Q: The target is a response regulator receiver protein: MSKQPKILFVEDSIFFRKAVTQTLTNEGFEVQTAATGEEALQRAQNETPDMILLDMMLPRLDGMMVLRILRSGEKTRNIPVIVLSGNAMERDRATAQKLGISHYFRKDASPITELVTTMRAMLGVVA

The starting nanobody, numbered sequentially along its chain, is: QVQLVESGGGLVQAGGSLRLSCAASGRTSSINAMGWFRQAPGKEREFVAAINWSGGSTYYADSVKGRFTISRDNAKNTVYLQMNSLKPEDTAVYYCAASQFDEDITIIFLYLYWGQGTQVTVSS

This is the structural model for those sequences.
């Protein structure tokens, strides 16, 4: 029986969704994706992932609003969240931290291998 | 997997030139872009230059445009960074990196393979 951590990756870019999913799958994660905030909320509720990777720039329902809703839901409020940001402002980081994210990760500052290391440390898995 | 080895770093006076080399080995057929990043003491690693494998397009950070040139030798799976008109601000460890993706190649996030780095020191 597989004990792969289940990851919900929320990202509207087709390219980034495919690229990151491929990388994380190769690193031993089971990856589900959502392209919109609404899809992310539905999947988080129904599939109860072990962790959510949340892009802050989503169509219609931005990532901050998704995070607020996740934290209000009984099934979802304790799911670890890493926020992924390409160019987020510092005040968005502070607000996300108040909403109980586990990490704020800048895509323009670190390679995905550092994200994988962080994910493993948070989930208690060994490479 | 892919291994990257940089060479060519060193000490040079301001206004001088250096040429960095990065040789890729292993499963190099999976490489679709290669690039150079640098990290000065106390600073974050930053993009310098990148080259797309399929189209040969090159990209440069604003701070190095006109002074640095990235090029590729496909026969040897090697990329080069020619650094001219060097300034003390160019002092850093320079890292070669490779990606299996050919989009967004100026963004550090998608680079999976990294060299150990080579020191470049520019003195006045």

All structures and effects on binding here are computed, and none has been checked by experiment.

What does F109→G do in the binder's CDR3 loop?

A: F109 sits against target V20, F105, K107, I112 and L115, with a backbone hydrogen bond to I112. With glycine, predicted affinity decreases sharply. The mutant has no reliable modeled placement, probably because removing the ring empties a largely hydrophobic pocket.

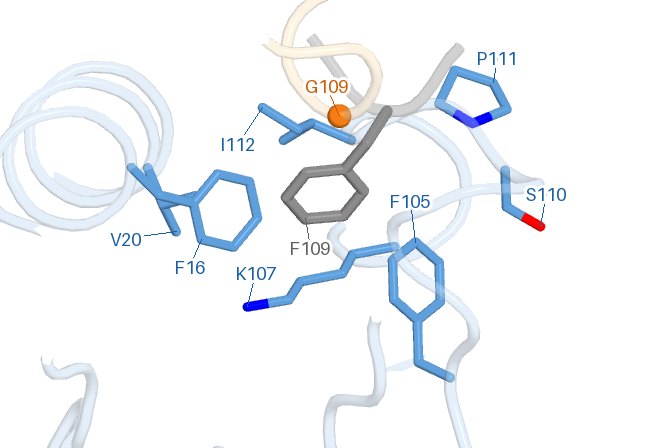
F109→G is shown with the old side chain in gray, the new residue in orange and target residues, including V20, F105 and I112, in blue. Here and below, any dashes link polar atoms that lie close in one sampled model; the discussion ignores those that don't recur across predictions.

Q: What about E103→Y, in the same loop?

A: E103 touches F15 on a target helix. The mutant is a poorer predicted binder than the starting design. Tyrosine meets target F15 and F16 and hydrogen-bonds to the F15 backbone, while binder L110 gains target A19. However, binder F101, D104 and L110 all lose F15, so the ring may displace useful neighbors.

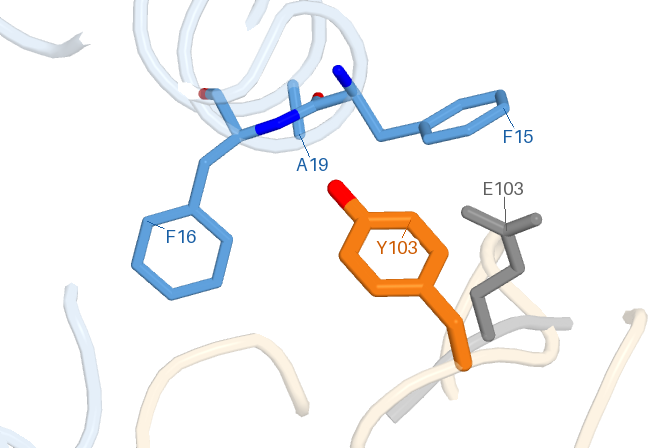
E103→Y is shown beside target F15, F16 and A19.

Q: How does L110→D fare?

A: This CDR3 leucine rests against target F15 and F16. Aspartate is predicted to diminish binding greatly. It only grazes F16, and although binder F101 gains that residue, binder D104 loses both rings and F109 loses target V20. A short, charged side chain likely suits this oily surface poorly.

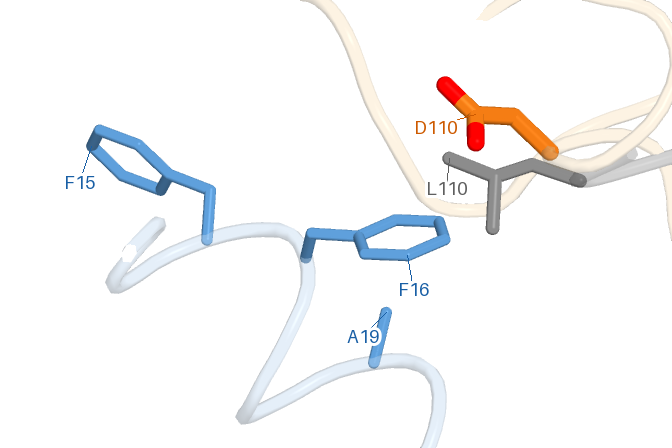
L110→D appears with target F15, F16 and A19.

Q: And Y111→P?

A: Binder Y111, in CDR3, only brushes the target's P111. The mutation is expected to hurt badly, and no dependable bound arrangement emerges. So faint a contact cannot explain that, but proline restricts the backbone and may distort the stretch carrying binder F109 and L110.

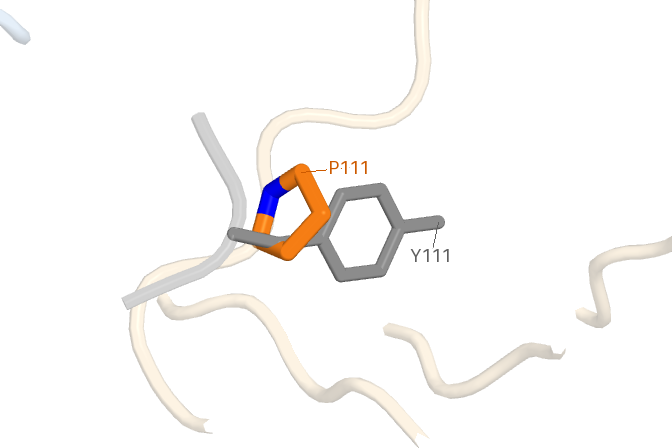
Y111→P is laid onto the earlier design's pose, with no target residue close enough to draw.

Q: What happens with D104→Y?

A: D104, also in CDR3, lies against target F15 and F16. Predicted affinity increases, and this mutant becomes the best design so far. Tyrosine touches the same residues, which suggests that their rings prefer an uncharged, more hydrophobic neighbor to a carboxylate.

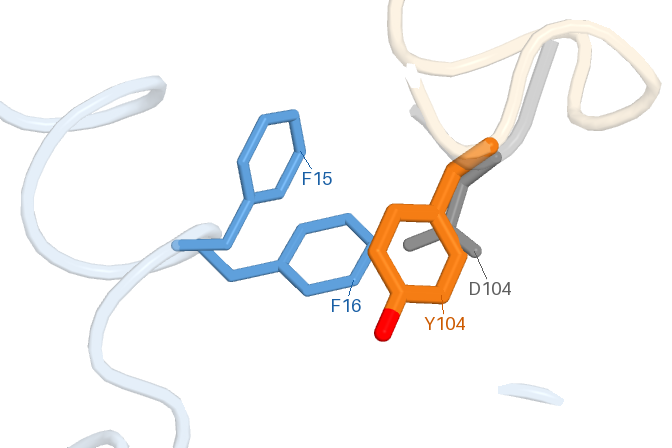
D104→Y is drawn next to target F15 and F16.

Q: From there, what does Y104→V do?

A: It replaces the tyrosine lying on target F15 and F16, and predicted binding stays about the same, so Y104 is kept. Valine holds both contacts, while binder F101 gains target Q22 and L110 gains target A19. Position 104 apparently benefits from nonpolar surface without needing a ring.

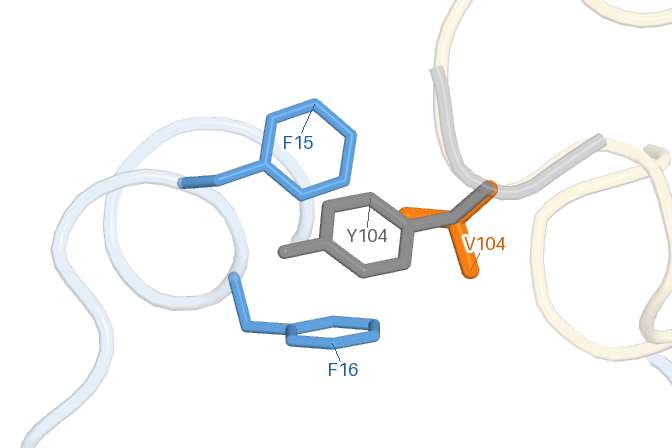
Y104→V is shown with target F15 and F16.

Q: How about I108→L?

A: I108 in CDR3 lies along the target loop of D108, A109, S110 and P111. Leucine is predicted to diminish binding. It keeps those partners, and binder I107 gains target F16. Binder F109 adds target P111 and a backbone hydrogen bond to K107, but loses V20. Isoleucine's shape may help seat the neighboring ring.

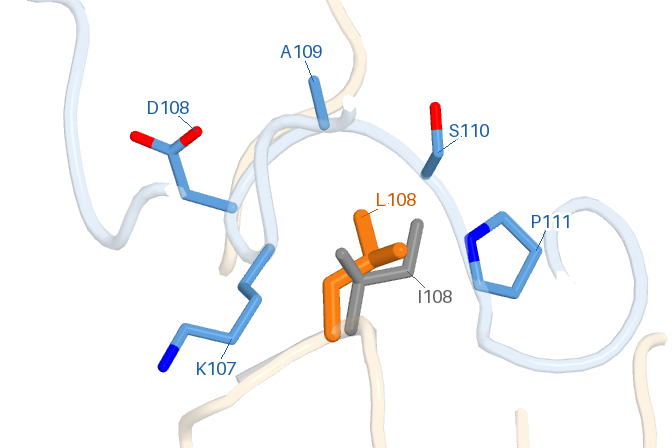
I108→L appears along target K107 through P111.

Q: What follows from F101→I?

A: F101 in CDR3 contacts F15 and A19 on the target helix. The mutant is a much poorer predicted binder than the best design so far. Isoleucine retains only A19, and binder L110 also loses F15. A broad ring is probably needed to span this patch.

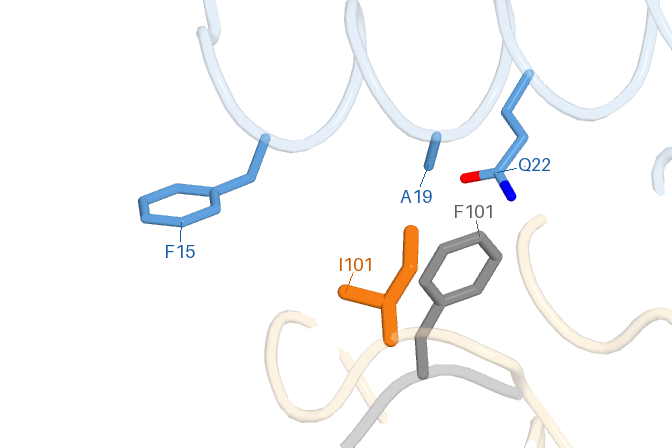
F101→I is drawn with target F15, A19 and Q22.

Q: And F109→I?

A: F109 occupies the pocket formed by target V20, F105, K107, I112 and L115. Predicted affinity decreases steeply, and the mutant cannot be placed with confidence. Hydrophobicity alone seems insufficient, as a branched side chain lacks the ring's reach and flat face.

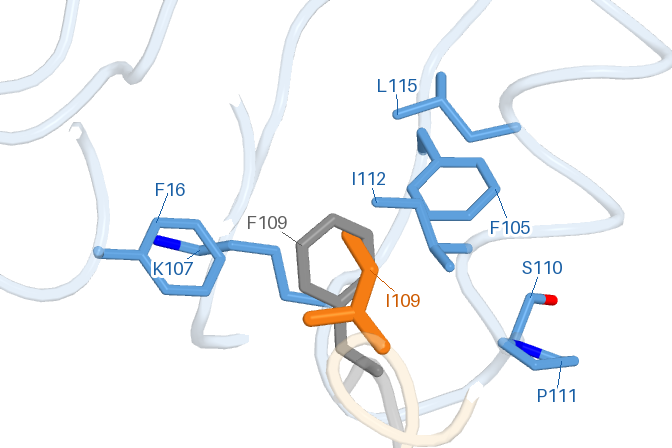
F109→I is shown among target residues including F105, I112 and L115.

Q: What does E103→L do?

A: The glutamate leans on target F15, and swapping it for leucine is expected to hurt. Leucine touches F15 too, so the contacts do not explain the result. The position may be partly exposed to water, where a charged tip is more comfortable.

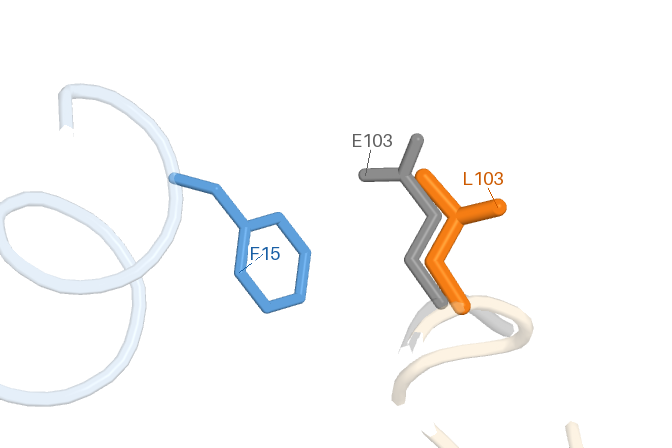
E103→L appears beside target F15.

Q: What about Q100→N?

A: Q100 in CDR3 scarcely reaches Q22 and T23 on the target helix. Asparagine is predicted to boost binding, so it joins Y104 in the best design so far. N100 makes no lasting contact with the target, which leaves the gain unexplained, though the shorter amide might favor the loop's bound shape.

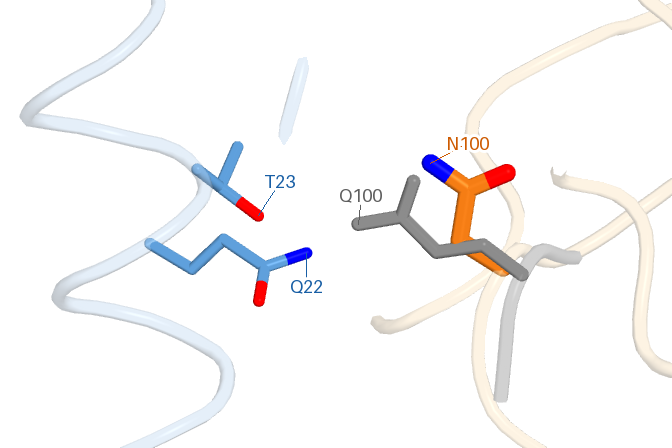
Q100→N is drawn with target Q22 and T23.

Q: On that background, how does F109→L fare?

A: F109 still nestles among target V20, F105, K107, I112 and L115. Leucine makes a far poorer predicted binder, with no trustworthy model of the complex. Like isoleucine, it is oily but probably cannot fill the space as the ring does.

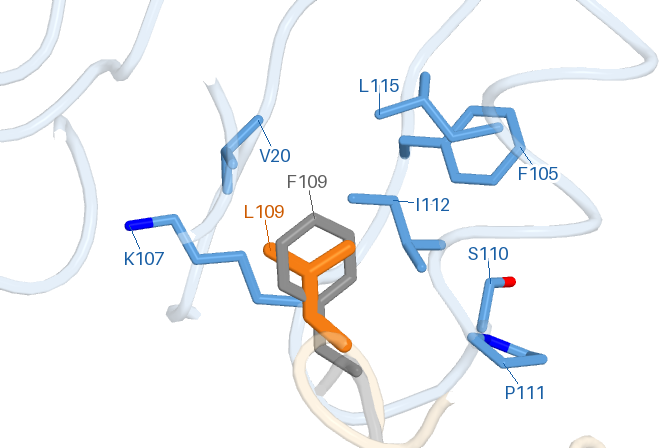
F109→L is shown among target residues including V20, F105 and I112.

Q: And L110→F?

A: L110 contacts target F15 and F16. Predicted affinity decreases with phenylalanine. The ring keeps both partners and adds target A19, but binder Y104 loses F16. The extra bulk may crowd a surface that several binder residues share.

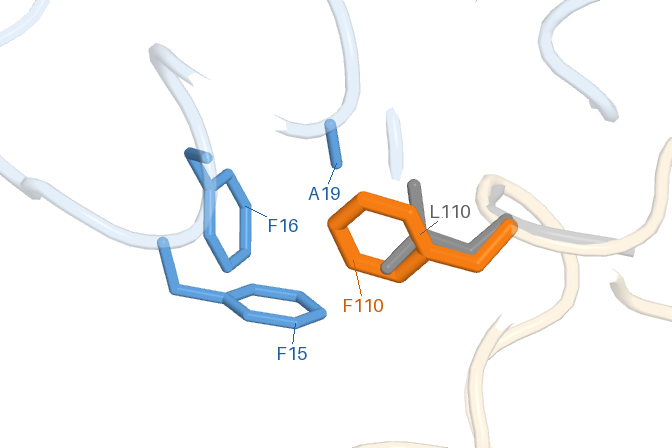
L110→F appears with target F15, F16 and A19.

Q: What happens with I108→P?

A: I108 covers the target loop from D108 to P111, and proline is expected to hurt. Those contacts persist, while binder I107 gains target D108 and L110 gains target A19. The contacts offer no clear cause, but as with leucine, the precise fit may be poorer.

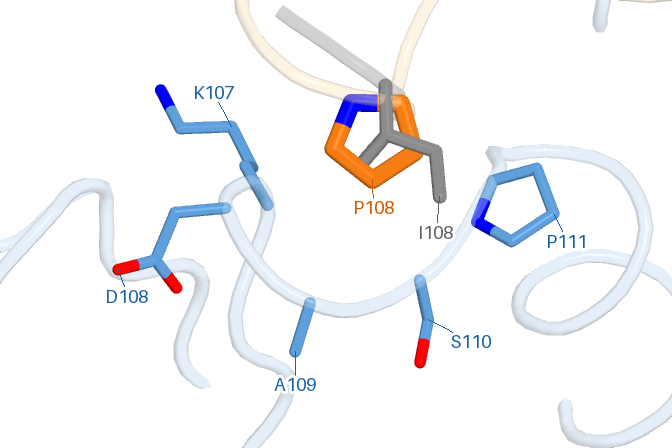
I108→P is drawn along target K107 through P111.

Q: How about F109→E?

A: This replaces the ring lying against target V20, F105, K107, I112 and L115. It is predicted to diminish binding severely, and the binder's placement becomes uncertain. Glutamate likely loses the ring's fit and adds the cost of burying a charge, despite the nearby target lysine.

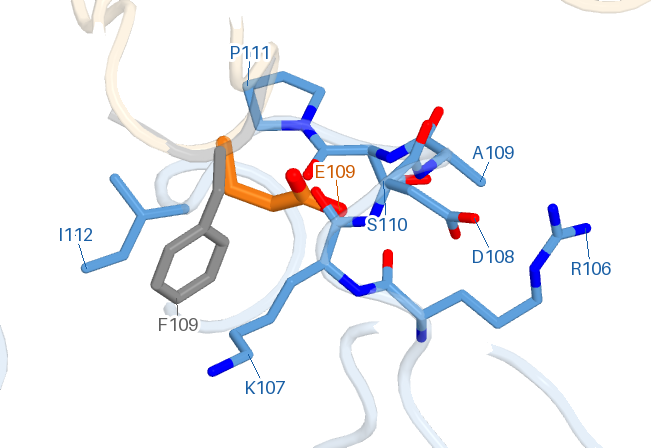
F109→E is laid onto the earlier design's pose beside target R106 through I112.

Q: What does E103→R do?

A: E103 rests on target F15. Predicted affinity is essentially unchanged, so glutamate stays. Arginine keeps that contact despite the reversed charge. Taken with tyrosine and leucine, this suggests that a flexible side chain with a charged tip of either sign suits the position.

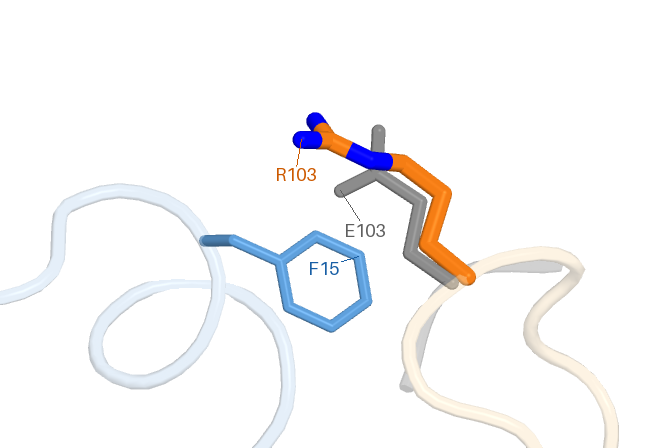
E103→R is shown next to target F15.

Q: And F101→W?

A: F101 spans target F15 and A19. The mutant is a comparable predicted binder, and phenylalanine is retained. Tryptophan reaches both residues, which isoleucine does not, supporting the idea that an aromatic face matters here.

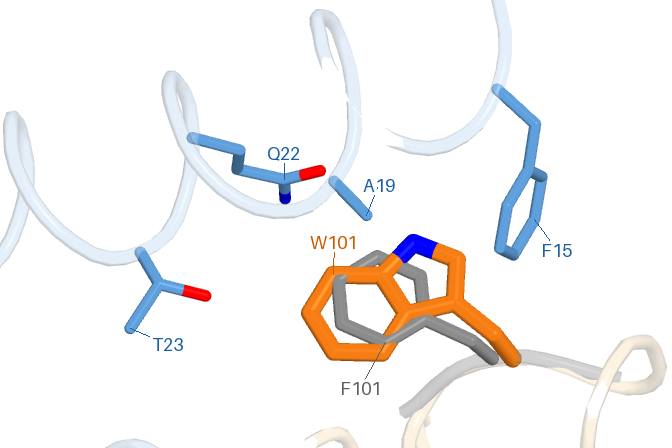
F101→W appears with target F15, A19, Q22 and T23.

Q: Which design is best overall?

A: The one carrying Q100→N and D104→Y, a better predicted binder than the start, with a confidently modeled interface: QVQLVESGGGLVQAGGSLRLSCAASGRTSSINAMGWFRQAPGKEREFVAAINWSGGSTYYADSVKGRFTISRDNAKNTVYLQMNSLKPEDTAVYYCAASNFDEYITIIFLYLYWGQGTQVTVSS

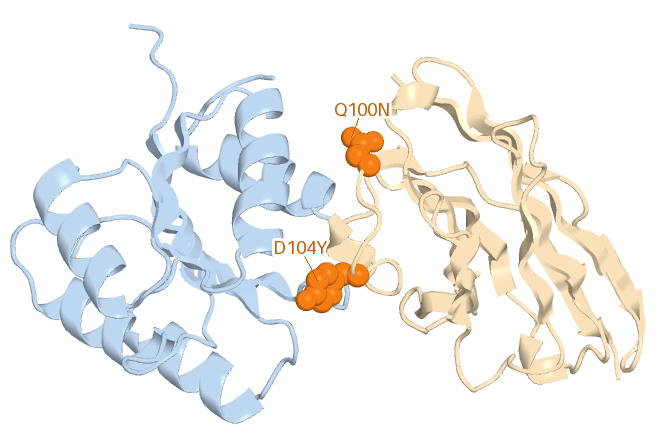
The whole final complex shows the target in pale blue and the binder in pale orange, with binder N100 and Y104 as orange spheres.

Q: What does this target want from a binder?

A: The predictions favor a CDR3 that fits closely against a hydrophobic pocket and the helix beside it. Binder F109 appears to be the anchor, filling the space among target V20, F105, K107, I112 and L115 while its backbone hydrogen-bonds to I112. Next to it, isoleucine is preferred at binder position 108, against the target loop from D108 to P111.

Around target F15, F16 and A19, the favored binder residues are an aromatic at 101, leucine at 110, an uncharged residue such as tyrosine or valine at 104, and glutamate or arginine at 103. Asparagine is preferred to glutamine at 100, perhaps indirectly. In the binder's framework, E44 forms a salt bridge with target R106 and W114 touches target P111, though no mutant tests their importance.

The predictions argue against replacing F109, even with other branched hydrophobic side chains, and against aspartate or extra bulk at 110, losing the ring at 101, tyrosine or leucine at 103, leucine at 108, and proline at 108 or 111. Added contacts alone do not promise higher predicted affinity, especially when a neighboring residue loses its own.